The target is D,D-heptose 1,7-bisphosphate phosphatase from Nostocales: MSKFLFCDIDGTLTQTISGNAFKQDSTDVKVIECADKAIAYFASQGYKIIGISNQGGIEKRFKSLETTIEEMRYTLQILPQLNVIYFCPDFAGTKCYCVTREEEKVHNFGAFFPEYQGFFRKPSSGMIDLALHVSGEVSVETWMVGDRTEDEGCAINAGINFVWADIWREIYGTAK

The starting design is a 63-residue minibinder: QIRKLLKEYGIDLSESELFPLEVVDKEEKTWMLRVEFGDKEYEVIFRREKDGKITIDRVEEIR

Structure prediction before any mutation:
């Protein structure tokens, strides 16, 4: 049995170094103050930490899929307690990519799960549902942390607990 | 926000032992935070208002 913490990425765990709303390259990423400590606290309590991100900029052609994968790999490097990142590149919610620290080829993992297609983009819960399904574990406590209403909606649709990123970072970012 | 509010109750969150949150009411956006500070244990019930502001509903010493 396992505990899970699902985390939004942009605006919850990370932000741009440049200060721009859009990343300048795959390493224009820094950890938001206290987010690393908050993740470390939940990891210490036995939570598996999984990233869940909408990446509609890929469909809008503001960034490439390859650049986004590199960005997510870099995000995993700078947040060592983060186990894996799932992201959805399209507004219709038909695709779901899974990024790990392993040097395996990254692909539309969601193609193997037609029952979730159309539901991958938050506020739909398809990425969370898929992550729980492939874990093969019975979840005894599951949380979502995020900074946008679609994150809250995702938690509601998944039937899991939700907390706002700013409160979460404030509470657990100074715990000793 | 919550750190300042708890200091008004005599609780220094940065010097406290914390526990994972519990959801009290999803519709009212209300959570419970258990805190150990100064050899005492507290149950903090707080909510997030529609404007995003944090309000403490109560702080109860339980041990």
């Amino acid at each position: 049995m396992s505990k899970f913490l699902f985390c939004d990425i942009d605006g919850t765990l990370t932000q741009t170094i440049s200060g721009n709303a859009f990343k300048q390259d795959s390493t224009d990423v820094k950890v938001i103050e206290c987010a690393d400590k908050a993740i470390a606290y939940f990891a210490s309590q036995g939570y598996k930490i999984i990233g869940i991100s909408n990446q509609g900029g890929i469909e809008k052609r503001f960034k490439s899929l390859e650049t986004t994968i590199e960005e997510m790999r870099y995000t995993l490097q700078i947040l060592p307690q983060l186990n894996v990142i799932y992201f959805c590149p399209d507004f219709a919610g038909t695709k779901c990519y899974c990024v790990t620290r392993e040097e395996e080829k990254v692909h539309n993992f969601g193609a193997f799960f037609p029952e979730y297609q159309g539901f991958f983009r938050k506020p739909s819960s398809g990425m969370i549902d898929l992550a729980l399904h492939v874990s093969g574990e019975v979840s005894v406590e599951t949380w979502m942390v995020g900074d946008r209403t679609e994150d809250e909606g995702c938690a509601i649709n998944a039937g899991i607990n939700f907390v706002w990123a700013d409160i979460w970072r404030e509470i657990y970012g100074t715990a000793k | 926000q919550i750190r300042k509010l708890l200091k008004e109750y005599g609780i220094d969150l940065s010097e406290s032992e914390l526990f994972p949150l519990e959801v009290v009411d999803k519709e009212e956006k209300t959570w419970m935070l258990r805190v150990e500070f100064g050899d005492k244990e507290y149950e903090v019930i707080f909510r997030r208002e529609k404007d995003g502001k944090i309000t403490i509903d109560r702080v109860e010493e339980i041990r």

The site is a largely hydrophobic surface where the target's C-terminal helix (I167, I171, Y172) meets its strands (W143, V163, W164). Binder residues L21, V23, W31, L33, F46 and I54 cover it. Around the rim, the binder's N-terminal backbone hydrogen-bonds to target E170, its loop at residues 18 to 21 runs past target Y41 and Y172, and its K29 and R48 form salt bridges with target E152 and D166, respectively.

All structures and binding effects described here are computed, not measured. Each design adds substitutions to the incumbent, the best design so far.

The first design, I2M/L33K, is predicted to diminish binding sharply. In the starting design, I2 on the first helix rests against target E170 and I171, and L33 on the second strand also meets I171. The variant has no reliable bound structure. A lysine charge against that hydrophobic residue is a likely cause, though the methionine may contribute.

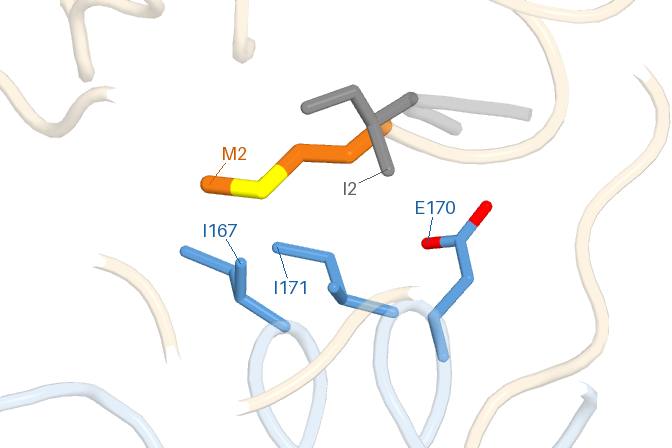
I2M overlaid on the earlier pose, with the old side chain gray, the new one orange, and target I167, E170 and I171 blue. The close-ups each come from a single predicted structure, whose polar contacts are dashed; a bond that most other predictions lack is treated as absent in the text.

R3N/L18P is predicted to boost binding greatly. Binder N3 keeps the backbone hydrogen bond to target E170 while giving up the arginine's contact with T174. In the loop, P18 retains the backbone bond to target Y41 and the packing against Y172 and A175, but not I171. Nearby, binder S16 gains a backbone hydrogen bond with target K176, and binder E17 settles against the same residue. Proline may stiffen the loop in a useful shape, although its effect is not isolated. This design becomes the incumbent.

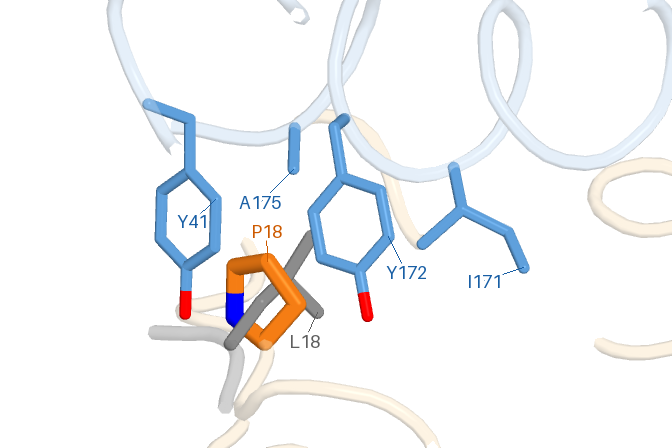
L18P with target Y41, I171, Y172 and A175.

The calculation strongly disfavors N3V/L21E and finds no dependable pose for it. Binder L21 ordinarily sits among target W143, V163, I171 and Y172, where a glutamate would probably shed water without finding a compensating charge. Valine may also suit the start of the binder's helix less well than asparagine.

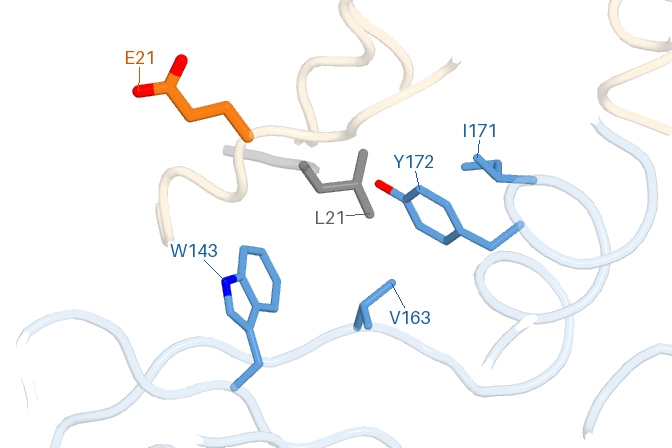
L21E overlaid on the earlier pose, among target W143, V163, I171 and Y172.

S16E/R48V is computed to be highly unfavorable, and its placement on the target is uncertain. On the binder's third strand, R48 lies along target W164 and I167 and pairs with D166; valine has neither the reach nor the charge to do the same. S16E alters the loop residue bonded to target K176, so either substitution could be responsible.

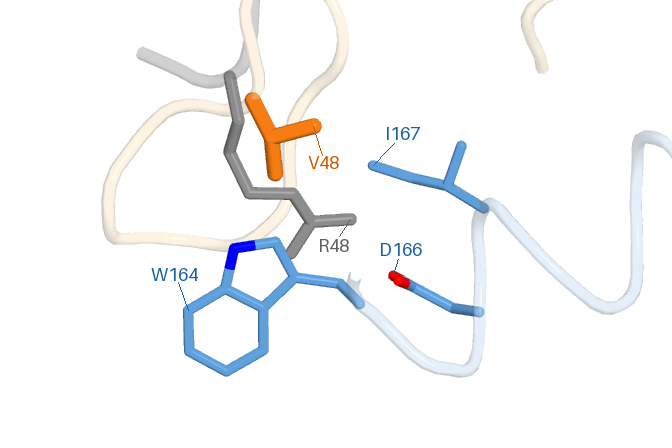
R48V overlaid on the earlier pose, beside target W164, D166 and I167.

E15K/F19L/K29R leaves predicted binding about the same. Binder position 15 still only grazes target K176, L19 keeps the backbone hydrogen bond to target Y172, and R29 preserves the salt bridge with target E152. A backbone bond and a conserved charge plausibly explain the tolerance. Binder P18 picks up contact with target I171, but the incumbent stays.

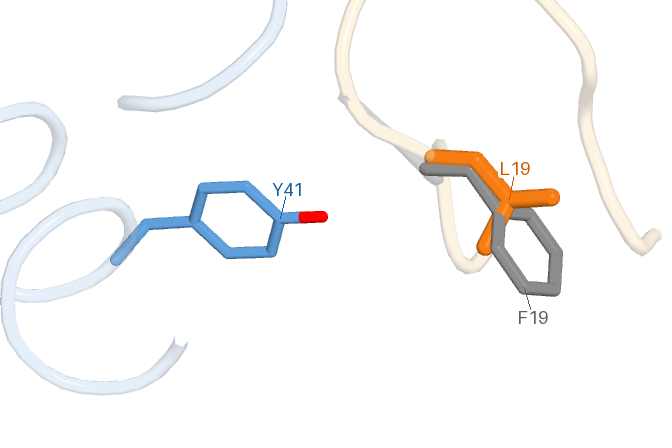
F19L near target Y41.

P20S/L33E/I54A is predicted to diminish binding severely. No convincing complex emerges, but in the incumbent all three positions supply nonpolar contacts: P20 to target Y41, L33 to target I171, and I54, on the fourth strand, to target I167. Both charges at position 33 have now accompanied large losses, suggesting that it needs a hydrophobic side chain.

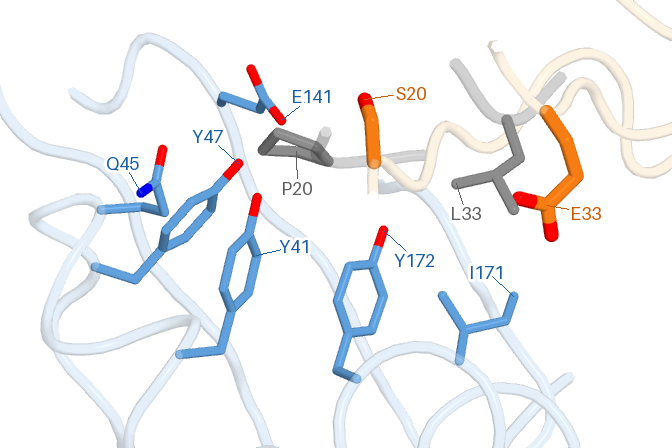
P20S/L33E overlaid on the earlier pose, with target residues including Y41, I171 and Y172.

N3L/L33K/I54L is heavily disfavored by the calculation, with no trustworthy pose. Leucine keeps binder position 54 hydrophobic beside target I167, and position 3 bonds to target E170 through its backbone. Suspicion therefore falls mainly on the lysine facing target I171, which could also disturb the binder's own fold.

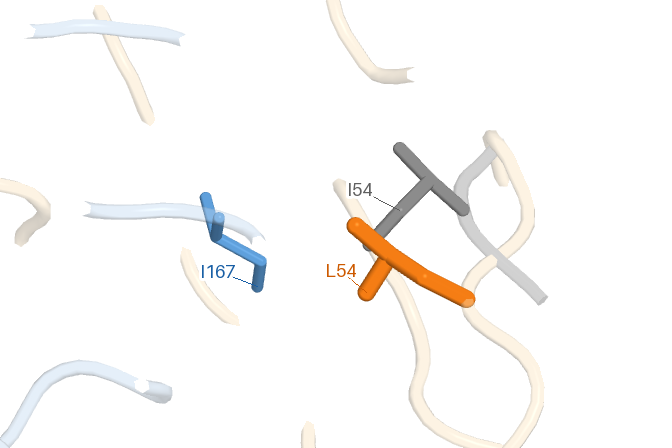
I54L beside target I167.

For P20A/V23A, the computed effect is very unfavorable. Binder A20 loses the proline's contact with target Y41 and only brushes Y172, while A23 on the first strand reaches target N161 but no longer W143. Although binder P18 gains target I171, the binder loses E17's contact with K176, F19's hydrogen bond to Y172 and L21's contact with I171. Trimming these side chains appears to loosen the whole loop.

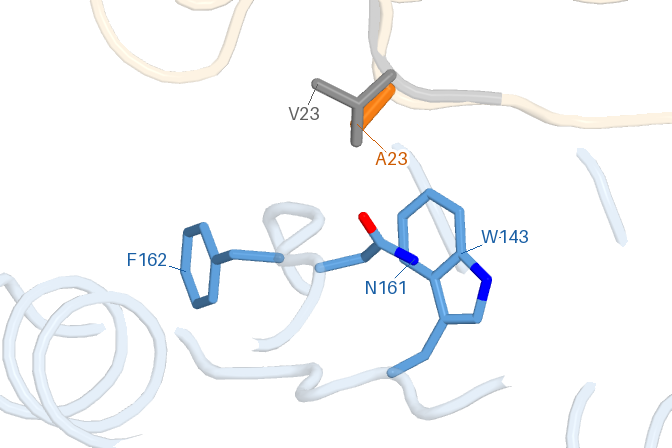
V23A with target W143, N161 and F162.

E15G/S16E is predicted to diminish binding greatly, leaving the bound arrangement unresolved. Binder E15 has little contact with target K176, and S16 bonds to it through the backbone, so lost side-chain contacts do not explain the result. Glycine may make the loop too flexible, or serine may support its shape; S16E has now appeared in two strongly disfavored designs.

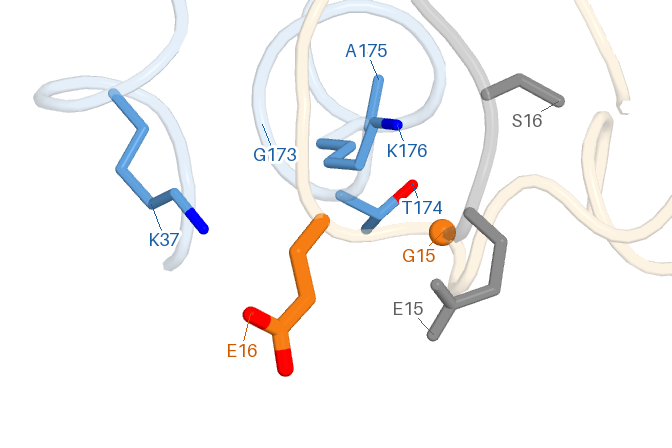
E15G/S16E overlaid on the earlier pose, near target T174, A175 and K176.

The calculation disfavors N3R/S16Q/K26R by a wide margin and cannot place it with confidence. N3R restores the starting residue beside target E170, and K26R conserves the charge in a loop that skims target I160 and N161. Replacing binder S16 is again a suspect, but so is undoing part of the earlier gain.

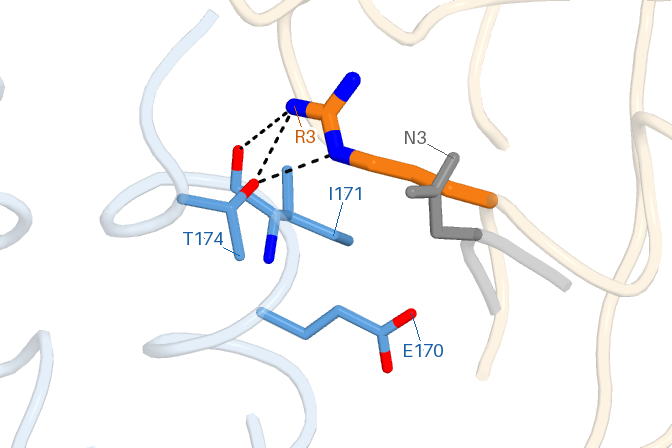
N3R with target E170, I171 and T174.

Q1M/K29R is computed to be favorable. Binder M1 keeps the backbone hydrogen bond to target E170, and R29 on the second strand keeps the salt bridge with target E152. Elsewhere, binder P18 gains target I171 while E17 leaves target K176. These small shifts do not clearly explain the gain, and K29R has already appeared in a neutral design. Both substitutions are carried forward in the new incumbent.

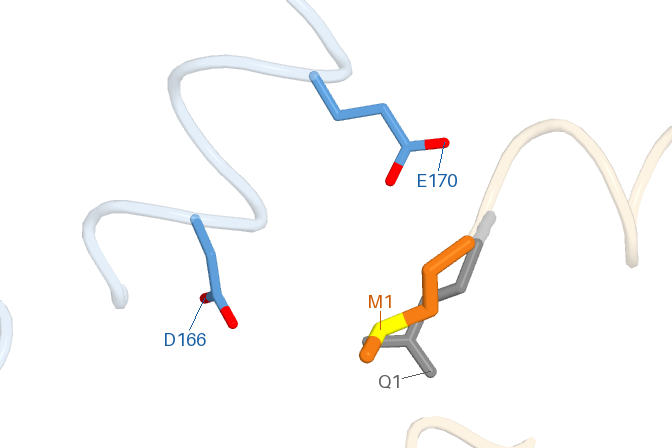
Q1M near target D166 and E170.

M1I/L13A/L21F is predicted to diminish binding steeply and yields no reliable complex. Phenylalanine is hydrophobic, but may be too bulky for the space binder L21 fills among target W143, V163, I171 and Y172. Alanine also shortens binder L13, a loop residue that leans on target I171 in the incumbent, and M1I alters the terminus by target E170. Their effects cannot be separated.

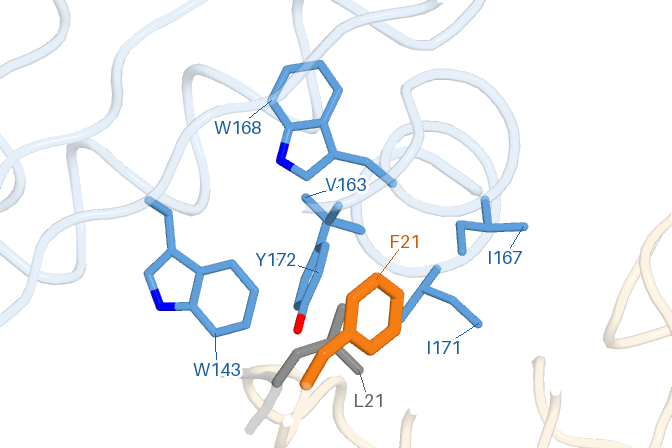
L21F among target W143, V163, I167, W168, I171 and Y172.

M1L/E15I/E17D is disfavored by the calculation. Binder L1 maintains the backbone bond to target E170, and I15 and D17 make only glancing contact with target K176. Binder I2 slips away from target I171, but the contacts at the substituted positions offer little explanation.

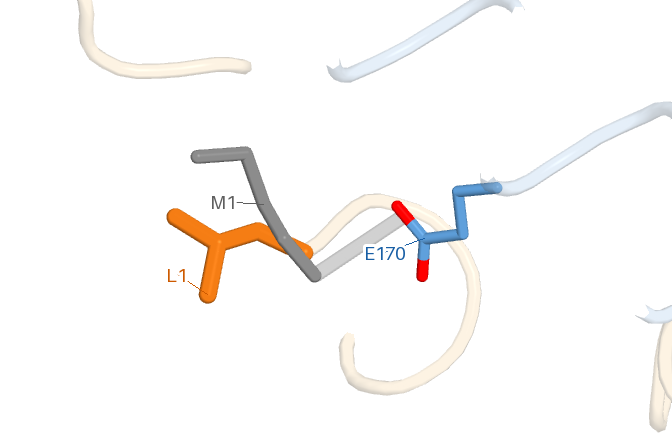
M1L beside target E170.

I2T/S14T/K26V is computed to be unfavorable. Binder T2 adds a hydrogen bond to target E170 but loses the isoleucine's packing against I171, while T14 remains peripheral. V26 exchanges the lysine's hydrogen bond to the backbone of target I160 for contact with I156. An extra polar bond at the rim, where water competes, may be worth too little to offset the other changes.

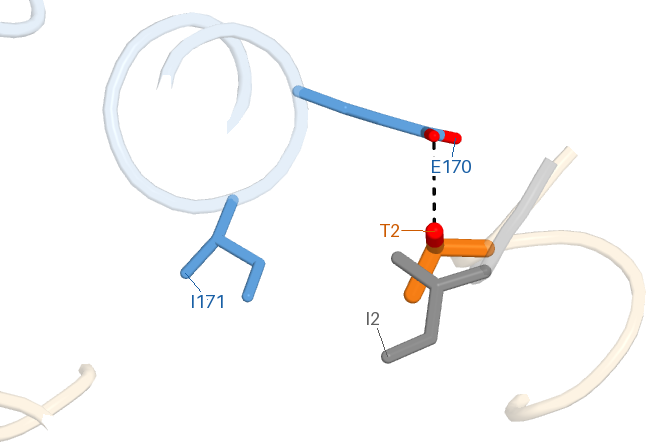
I2T with target E170 and I171.

With E15Q/F19I/K26H, binding is predicted to diminish substantially. Binder Q15 stays marginal, I19 keeps its backbone bond to target Y172, and H26 trades the bond to target I160 for contact with I156. Farther away, binder P18 gains packing against target Y41, but L13, P18 and F46 all lose target I171. Uncovering that hydrophobic residue is a plausible cause, though which substitution drives it is unclear.

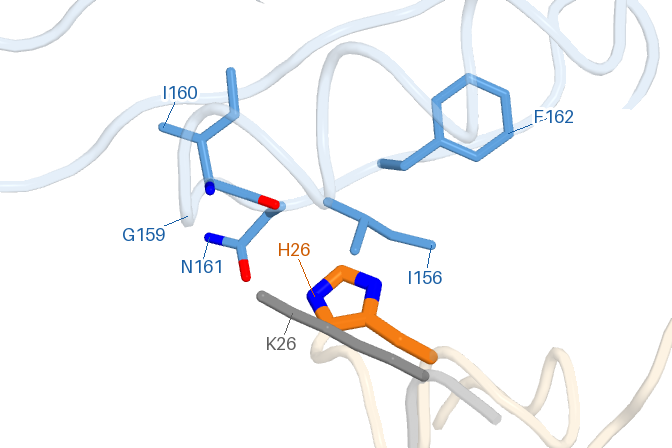
K26H near target I156, I160 and N161.

I2L/G38E is computed to be roughly neutral, and the incumbent is kept. Binder L2 preserves both the backbone bond to target E170 and the packing against I171, as might be expected of a similar aliphatic side chain. Loop position 38 has no lasting contact with the target as either glycine or glutamate.

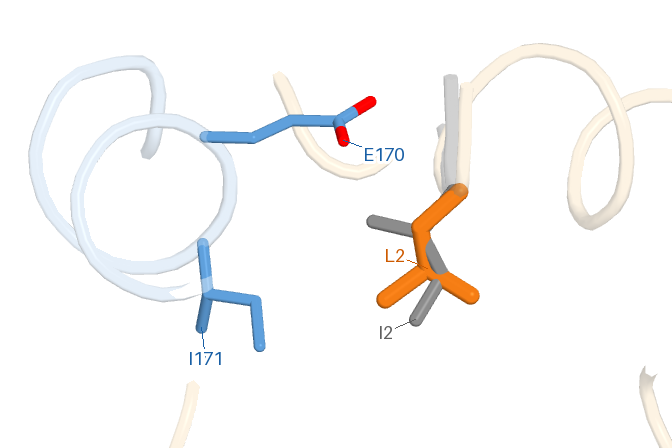
I2L beside target E170 and I171.

The calculation favors E17I/E22K/K26A. On the binder's first strand, E22 only grazes target W143, whereas K22 forms a salt bridge with target E141. Reversing the charge near that acid is the likeliest benefit, though it is not tested alone. Binder I17 makes no steady contact, and L13 gains target E170. A26 gives up the bond to target I160 and just brushes E152, so that bond seems dispensable and its loss may not explain the valine and histidine results. This design becomes the incumbent.

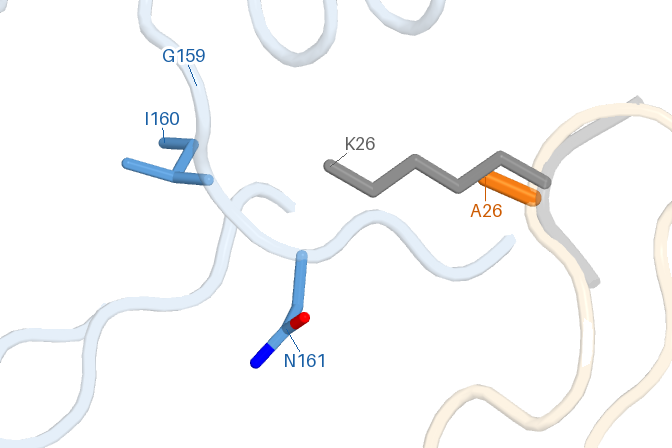
K26A with target G159, I160 and N161.

V23E/R48W is predicted to diminish binding drastically, with no credible pose. Glutamate puts a charge where binder V23 meets target W143 and N161. Tryptophan could in principle lie against target W164 and I167, but cannot replace the salt bridge from binder R48 to D166. Either change could account for the loss.

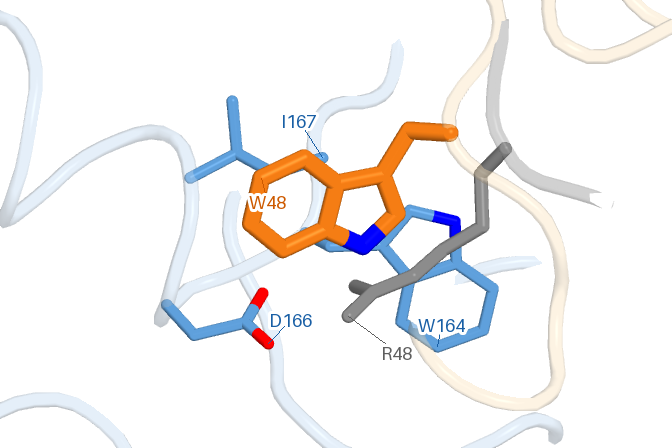
R48W overlaid on the earlier pose, beside target W164, D166 and I167.

The best design overall carries Q1M/R3N/E17I/L18P/E22K/K26A/K29R, has a confidently modelled interface, and is predicted to bind far better than the start: MINKLLKEYGIDLSESIPFPLKVVDAEERTWMLRVEFGDKEYEVIFRREKDGKITIDRVEEIR

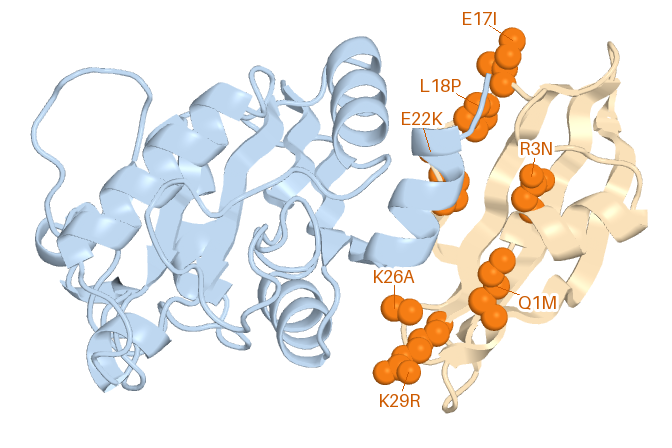
The final complex, with the target pale blue, the binder pale orange, and side chains that differ from the start as orange spheres.

The predictions favor a binder that keeps target W143, V163, I167, I171 and Y172 covered with well-fitted nonpolar side chains. Binder L21, V23 and L33 serve this purpose along with L13 and I54, while P20 covers target Y41. The binder's aromatic W31 and F46 belong to the same surface, although neither is varied. Proline at 18 and serine at 16 accompany the favored loop, whose backbone bonds to target Y41, Y172 and K176. At the binder's N-terminus, M1 and N3, with isoleucine or leucine between them, present backbone to target E170.

At the rim, the predictions favor positive side chains facing the target's acids: lysine at binder position 22 for E141, lysine or arginine at 29 for E152, and arginine at 48 for D166. They disfavor designs that put charge at binder positions 21, 23 or 33, enlarge L21, trim the nonpolar contacts to alanine, or replace S16 or R48. Because every design changes several residues together, each of these preferences is an inference from combined substitutions.